The surface this binder covers is mostly a stretch of beta strands, with loops at its margins and a helix along one side. Aromatic and aliphatic side chains lie across it, mixed with threonines and charged groups. It belongs to a Tat pathway signal sequence domain protein from Veillonellaceae, and the sequence here may represent just one domain. The structures and binding effects that follow may be plausible, but all are predictions and none has been measured.

Target sequence: MHVKKIATALFFSVLMTAAVGASGTYWQYDANTQIDMKSAKVSYKSGEKILTFRTVETAEDSISYCTYVYNAAEQTIQLQRMVTKTPTHQYESTFYPESVRTGNATIKARAHMAEMLMQHLGH

Starting binder, an 84-residue miniprotein: MALEKLKESAEELLKSNSSYWQLDKMLIALFVKVEKLYKNGELTKEEIKEIIELVEKEGKDLEKQYRKYFDNFVKKLEELIEEN

Predicted starting complex, target first:
């Protein structure tokens, strides 16, 4: 276990997915989504439980590396950073938090994923 | 032939109530499809211009932050046809 796990794991996951993905404790959530289980960390900010976790999400011609931040108390989920690689380009995107209560099915499904992860971690 | 499906996809995104991150992801996927068809010779520059015109026309009244993602998509299409 190295001191810079989060930063190293982020770069290492992007670089090492082809080489060590099967050994990296990824959970296959569905056909196109893997959760990096070692990335899932619970912290507390002003008494509010915050889950941060990363996924690898595939499409026909792209792979997206996503970092999510979930606030259970406020019921918000944020795709904080997404790096999408295509055969020809790499894109980086950031987003604001979204309300789970008013969010669409995709937002609610990601919040549900976050709740399952917290339960798995004993929170 | 492919043009009608691509325009239909763009129209669906223009009318959607997707989150910004879902919209961005779907527009990147749509661009990749357009790029692939163009480089394979299955889509012409003029057909890509039709997609651009559709998006600009139907997107002009979108909320500023939402429109930003379509403007980026249009920019990528313009760069694609300028390269060839």
């Amino acid at each position: 276990m190295h001191v810079k796990k989060i930063a190293t794991a982020l770069f290492f996951s992007v670089l090492m997915t082809a080489a060590v993905g099967a050994s990296g404790t990824y959970w296959q959530y569905d056909a196109n989504t893997q959760i990096d289980m070692k990335s899932a960390k619970v912290s507390y900010k002003s008494g509010e439980k915050i889950l941060t976790f990363r996924t690898v999400e595939t499409a026909e011609d792209s792979i997206s590396y996503c970092t999510y931040v979930y606030n259970a108390a406020e019921q918000t989920i944020q795709l904080q950073r997404m790096v999408t690689k295509t055969p020809t380009h790499q894109y980086e995107s950031t987003f604001y938090p979204e309300s789970v209560r008013t969010g669409n099915a995709t937002i609610k499904a990601r919040a549900h994923m976050a709740e399952m992860l917290m339960q798995h971690l004993g929170h | 032939m492919a043009l009608e499906k691509l325009k239909e996809s763009a129209e669906e995104l223009l009318k959607s109530n997707s989150s910004y991150w879902q919209l961005d992801k779907m527009l990147i996927a749509l661009f990749v499809k357009v790029e692939k068809l163009y480089k394979n010779g299955e889509l012409t520059k003029e057909e890509i211009k039709e997609i651009i015109e559709l998006v600009e026309k139907e997107g002009k009244d979108l909320e500023k932050q939402y429109r930003k993602y379509f403007d980026n998509f249009v920019k990528k299409l313009e760069e694609l046809i300028e390269e060839n």

The binder lays its second helix across this surface. Near one end, its W21 sits among the target's Y68, L79, F95, T106, I107 and R110. Near the other, its V32, E35 and K36 meet the target's loops, while its fourth helix adds contacts from the side. Each candidate is made from the baseline, meaning the best design so far, and compared with it.

The first candidate, K36R, is expected to leave affinity about the same. The lysine on the binder's second helix forms a salt bridge with the target's D61, and arginine forms it too. Either long, positive side chain seems able to reach the carboxylate, so the starting design remains the baseline.

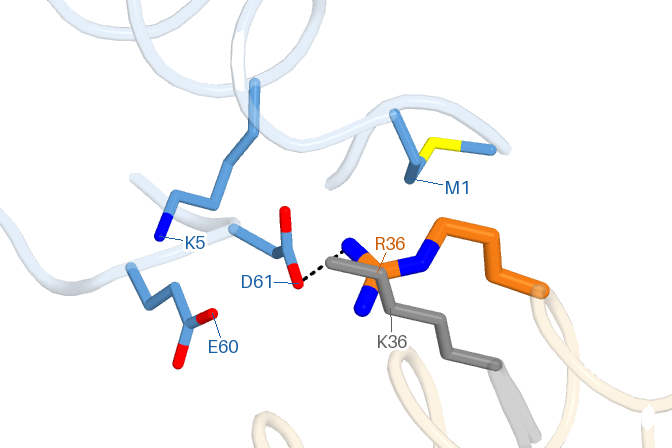
K36R beside the target's M1, K5, E60 and D61, with the old side chain in gray, the new one in orange and target residues in blue. The close-ups each come from a single predicted structure, whose polar contacts are dashed; the discussion ignores those that don't recur across predictions.

With K76G, on the fourth helix, predicted affinity hardly changes. Lysine rests against the target's Y91, whereas glycine makes no lasting contact. The binder also shifts and loses the hydrogen bond from its Q22 to the target's T106. That these losses cost so little suggests the lysine contributes little. The baseline stays.

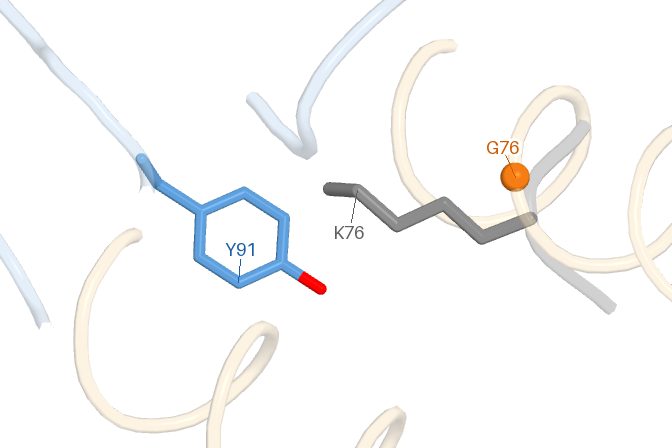
K76G and the target's Y91.

W21I is expected to reduce affinity. Tryptophan's broad rings bridge the target's strands and helix, touching Y68, L79, F95 and I107 among others. With isoleucine, the binder has no reliably modelled placement. A smaller, branched side chain probably cannot fill the same space, hydrophobic though it is, and W21 is retained.

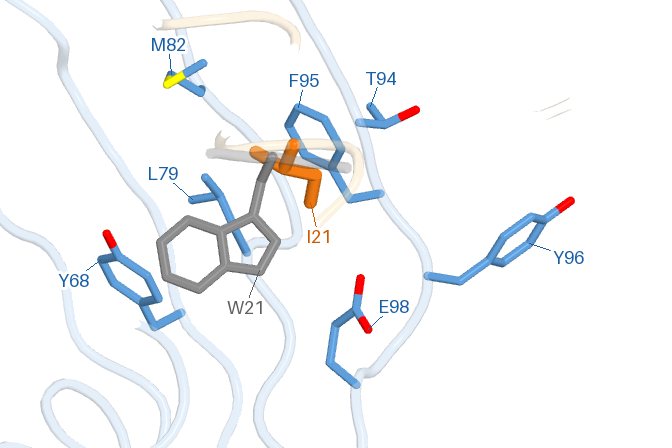
W21I, with the variant laid onto the earlier design's pose, among target residues including Y68, L79, M82 and F95.

The pair Q22E/F31L is expected to enhance affinity. At binder position 22, glutamate keeps glutamine's hydrogen bond and packing with the target's T106. Further along the helix, phenylalanine only grazes the target's Y91, while leucine settles against it. Better packing there is a reasonable explanation, but the added charge could also matter, and neither substitution is tried alone. Both enter the baseline.

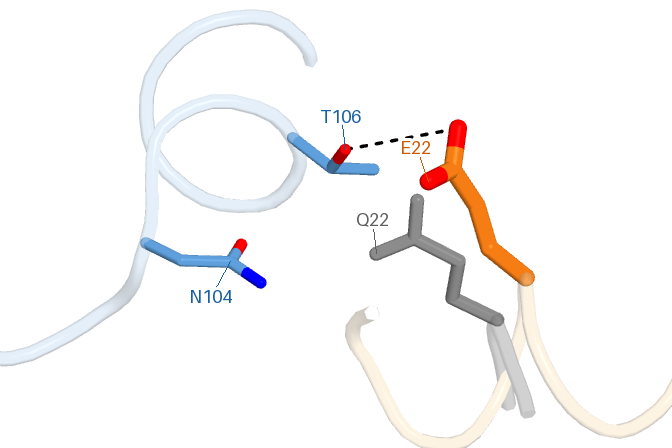
The Q22E substitution near the target's N104 and T106.

Y20F makes no appreciable difference to predicted affinity. Tyrosine, at the start of the second helix, leans on the target's F95, and phenylalanine does likewise. The hydroxyl appears dispensable, but removing it brings no advantage, so the baseline keeps tyrosine.

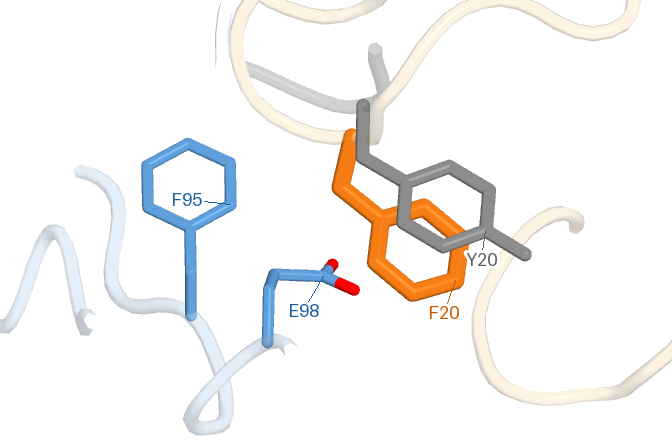
Y20F next to the target's F95 and E98.

For Y20L/K25H, the expectation is a large reduction in affinity. Leucine still touches the target's F95. Histidine, however, gives up lysine's salt bridge to the target's E57, keeping contact with M82 and picking up L10 and F11. Elsewhere, the binder's W21 and M26 gain contacts while its S19 leaves the target's I107. The missing salt bridge is a likely cause, since histidine is shorter and usually neutral, though the two substitutions cannot be separated. Neither is kept.

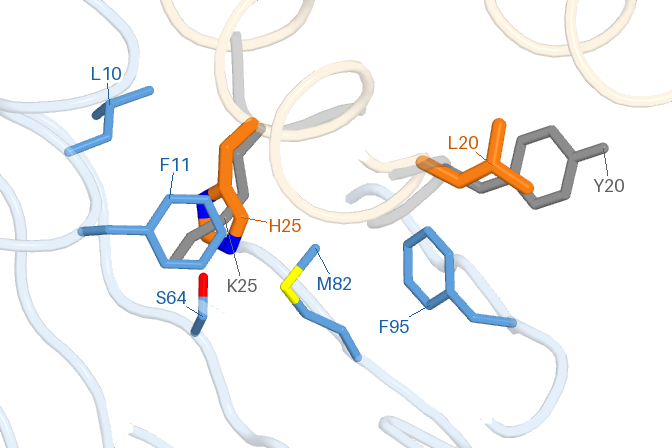
Y20L/K25H, with the old binder laid onto the new pose, near the target's L10, F11, S64, M82 and F95.

E35K is expected to reduce affinity sharply. The binder's glutamate packs against T88 in a target loop and hydrogen bonds to it, but the lysine variant yields no dependable binding arrangement. Reversing the charge also replaces a hydrogen bond acceptor with a donor, which may suit this loop poorly. Glutamate stays.

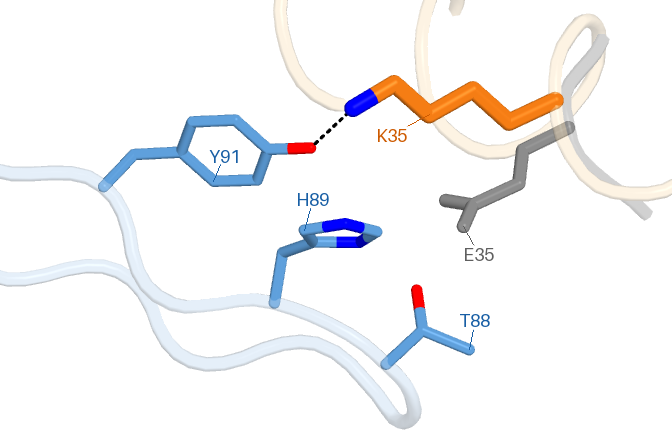
E35K by the target's T88, H89 and Y91.

A steep drop in affinity is also predicted for V32A. Valine, roughly a helical turn from the binder's E35, nestles against the target's D61 and T86. With alanine, how the binder sits becomes uncertain. The two lost methyl groups probably fill a gap between these loops, a reminder that polar residues can offer useful packing surfaces. The baseline retains valine.

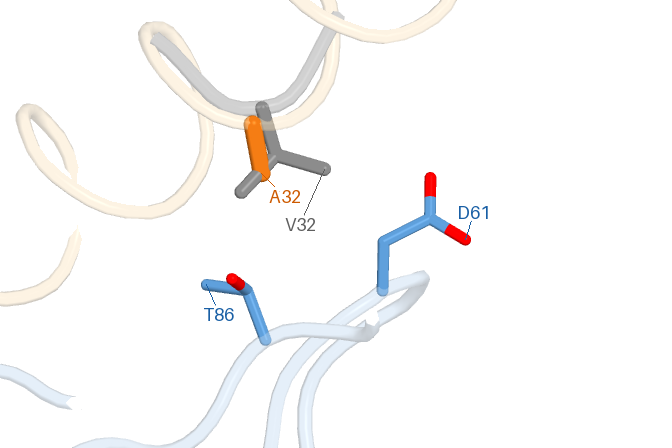
V32A with the target's D61 and T86.

K36N is expected to reduce affinity. The salt bridge to the target's D61 disappears, and asparagine finds no stable partner in its place. Set beside the tolerated arginine, this suggests that the position needs reach and positive charge, and that polarity alone falls short. Lysine remains.

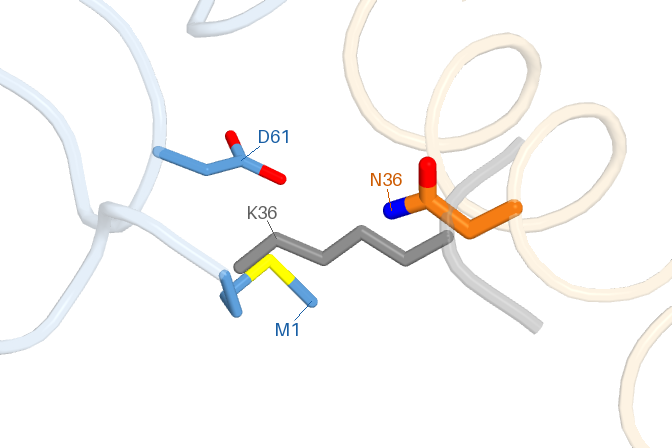
K36N near the target's M1 and D61.

Combining V32A/E35L greatly reduces expected affinity. The pair removes the valine that meets the target's D61 and T86, along with the glutamate that bonds to T88, and the complex cannot be modelled with confidence. V32A already has a large effect alone, so we learn only that leucine does not rescue it. Both substitutions are dropped.

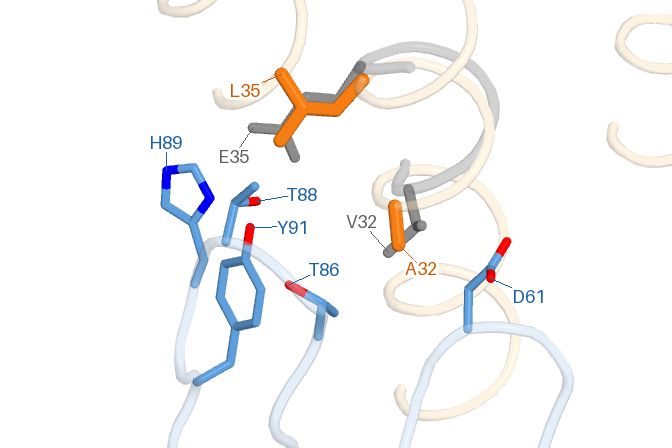
V32A/E35L beside the target's D61, T86, T88, H89 and Y91.

E22F, too, is expected to reduce affinity by a wide margin. Glutamate at this binder position hydrogen bonds to T106 on the target's helix, as glutamine did before it. Phenylalanine cannot make that bond, and its variant has no clear docking position. The site seems to prefer a flexible polar side chain to a bulky ring, and E22 stays.

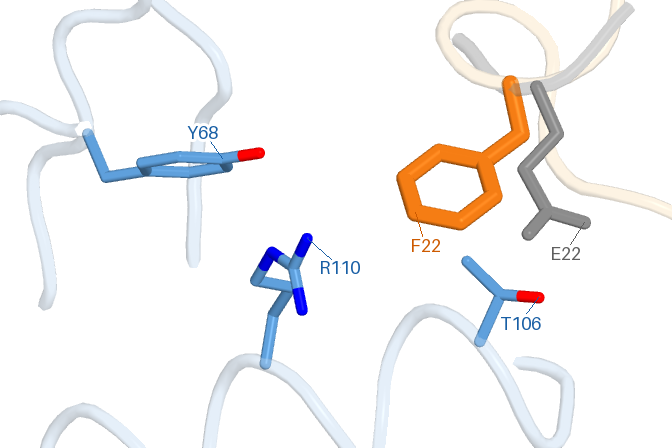
E22F near the target's Y68, T106 and R110.

S19N is expected to enhance affinity. This residue lies in the binder loop just before the second helix, and both serine and asparagine pack against the target's I107. The contacts offer no clear explanation for the gain. N19 joins E22 and L31 in the baseline.

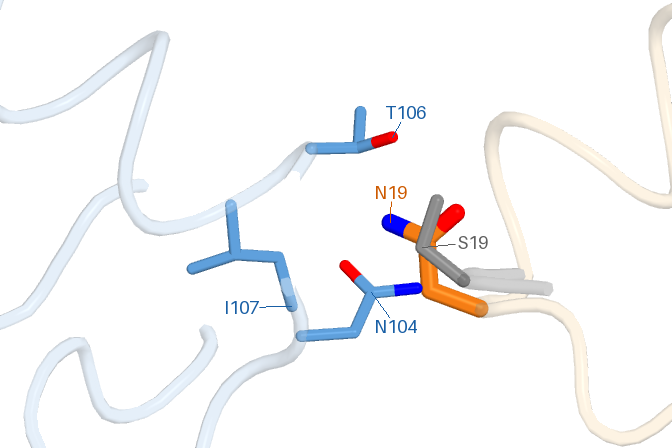
S19N alongside the target's N104, T106 and I107.

Predicted affinity falls with K25W/K76M. Tryptophan touches the target's M82 and T106 but cannot replace the salt bridge to E57, while methionine rests on the target's Y91 much as lysine does. The binder's N19 and Y69 gain hydrogen bonds to the target's N104 and the backbone of T94, but its W21, D24 and E35 each lose some packing. Since position 76 tolerates glycine, suspicion falls on position 25, without proof. The baseline is unchanged.

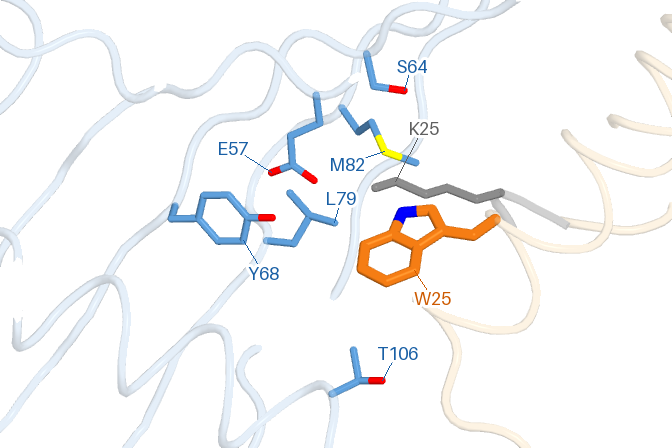
The K25W substitution among the target's E57, S64, Y68, L79, M82 and T106.

The single substitution K76D is expected to enhance affinity. Where lysine leans on the target's Y91, aspartate hydrogen bonds to the target's H2 and forms a salt bridge with K4, packing against it as well. Its neighbors on the fourth helix join in, with N72 touching H2 and E79 pairing with K4. An acid appears to complement this basic patch in a way that lysine, glycine and methionine cannot. D76 is carried forward.

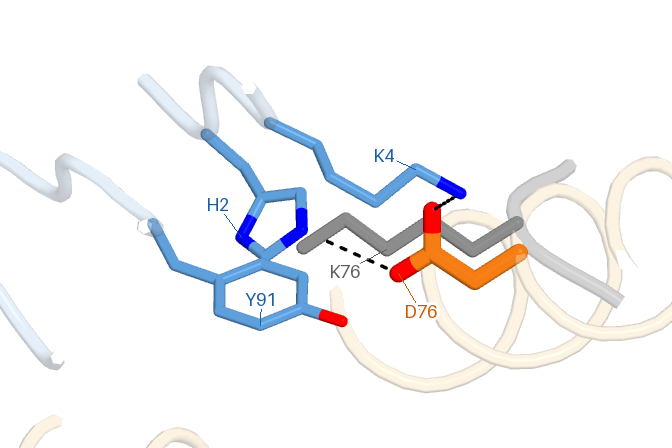
K76D with the target's H2, K4 and Y91.

D24V/K25L lowers expected affinity. Valine keeps contact with the target's F95 but loses aspartate's hydrogen bond to S93 and its packing on M82. Leucine stays against the target's M82 and removes a positive charge from near R110, but forfeits the salt bridge to E57. The binder's N19 and Q65 gain hydrogen bonds, while its Y69, N72 and D76 lose packing. The lost polar pairings probably outweigh any relief from repulsion, though their separate costs are unknown. The pair is set aside.

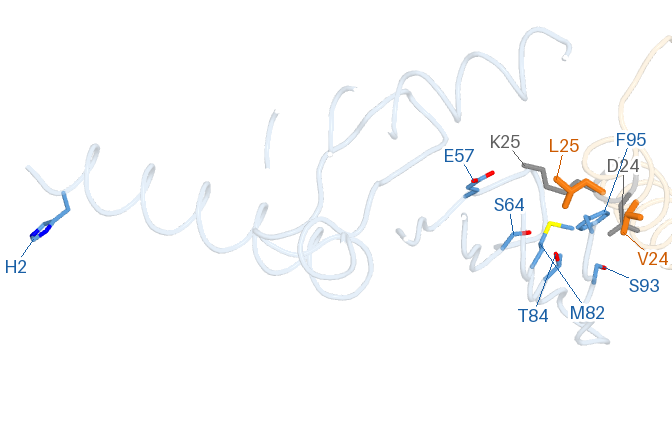
D24V/K25L among target residues including E57, M82, S93 and F95.

Y20D is expected to leave affinity roughly where it is. Aspartate only brushes the target's F95, where tyrosine packs against it, and the binder shifts. Its K7 and L14 pick up contacts with the target's T88, H89 and Y91, while its W21 and D24 shed some packing. These changes may offset each other, so a ring at position 20 seems optional. The baseline holds.

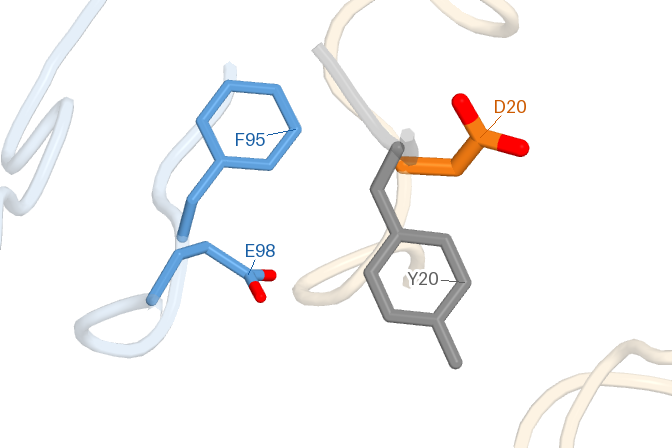
Y20D near the target's F95 and E98.

The best design overall carries S19N/Q22E/F31L/K76D. It is expected to enhance affinity greatly over the starting binder, and its interface is modelled with confidence.

Final sequence: MALEKLKESAEELLKSNSNYWELDKMLIALLVKVEKLYKNGELTKEEIKEIIELVEKEGKDLEKQYRKYFDNFVKDLEELIEEN

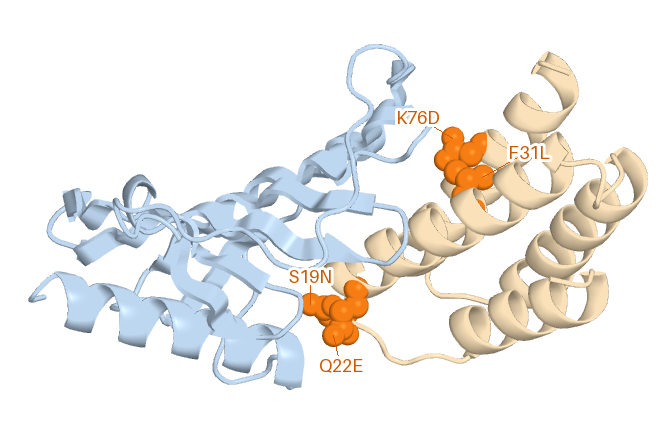
The whole final complex, with the target in pale blue, the binder in pale orange and side chains that differ from the start as orange spheres.

For this target, the predictions favor a binder anchored along its second helix. Position 21 wants a large aromatic side chain to span the target's Y68, L79, F95 and I107, and position 32 wants valine's bulk against D61 and T86. Around them, the favored partners are polar: glutamate or glutamine at 22 for the target's T106, glutamate at 35 for T88, and lysine or arginine at 36 for D61. D24 and K25 look worth keeping for the target's S93 and E57. Every candidate replacing K25 has lower predicted affinity, although each also carries another substitution.

The predicted gains come from aspartate at binder position 76 facing the target's H2 and K4, asparagine at 19, and leucine at 31 together with E22. Position 20 offers some freedom. The changes to avoid, by these predictions, are shrinking W21 or V32, putting a bulky ring at 22, reversing the charge at 35, and trading the salt bridges at 25 and 36 for neutral side chains.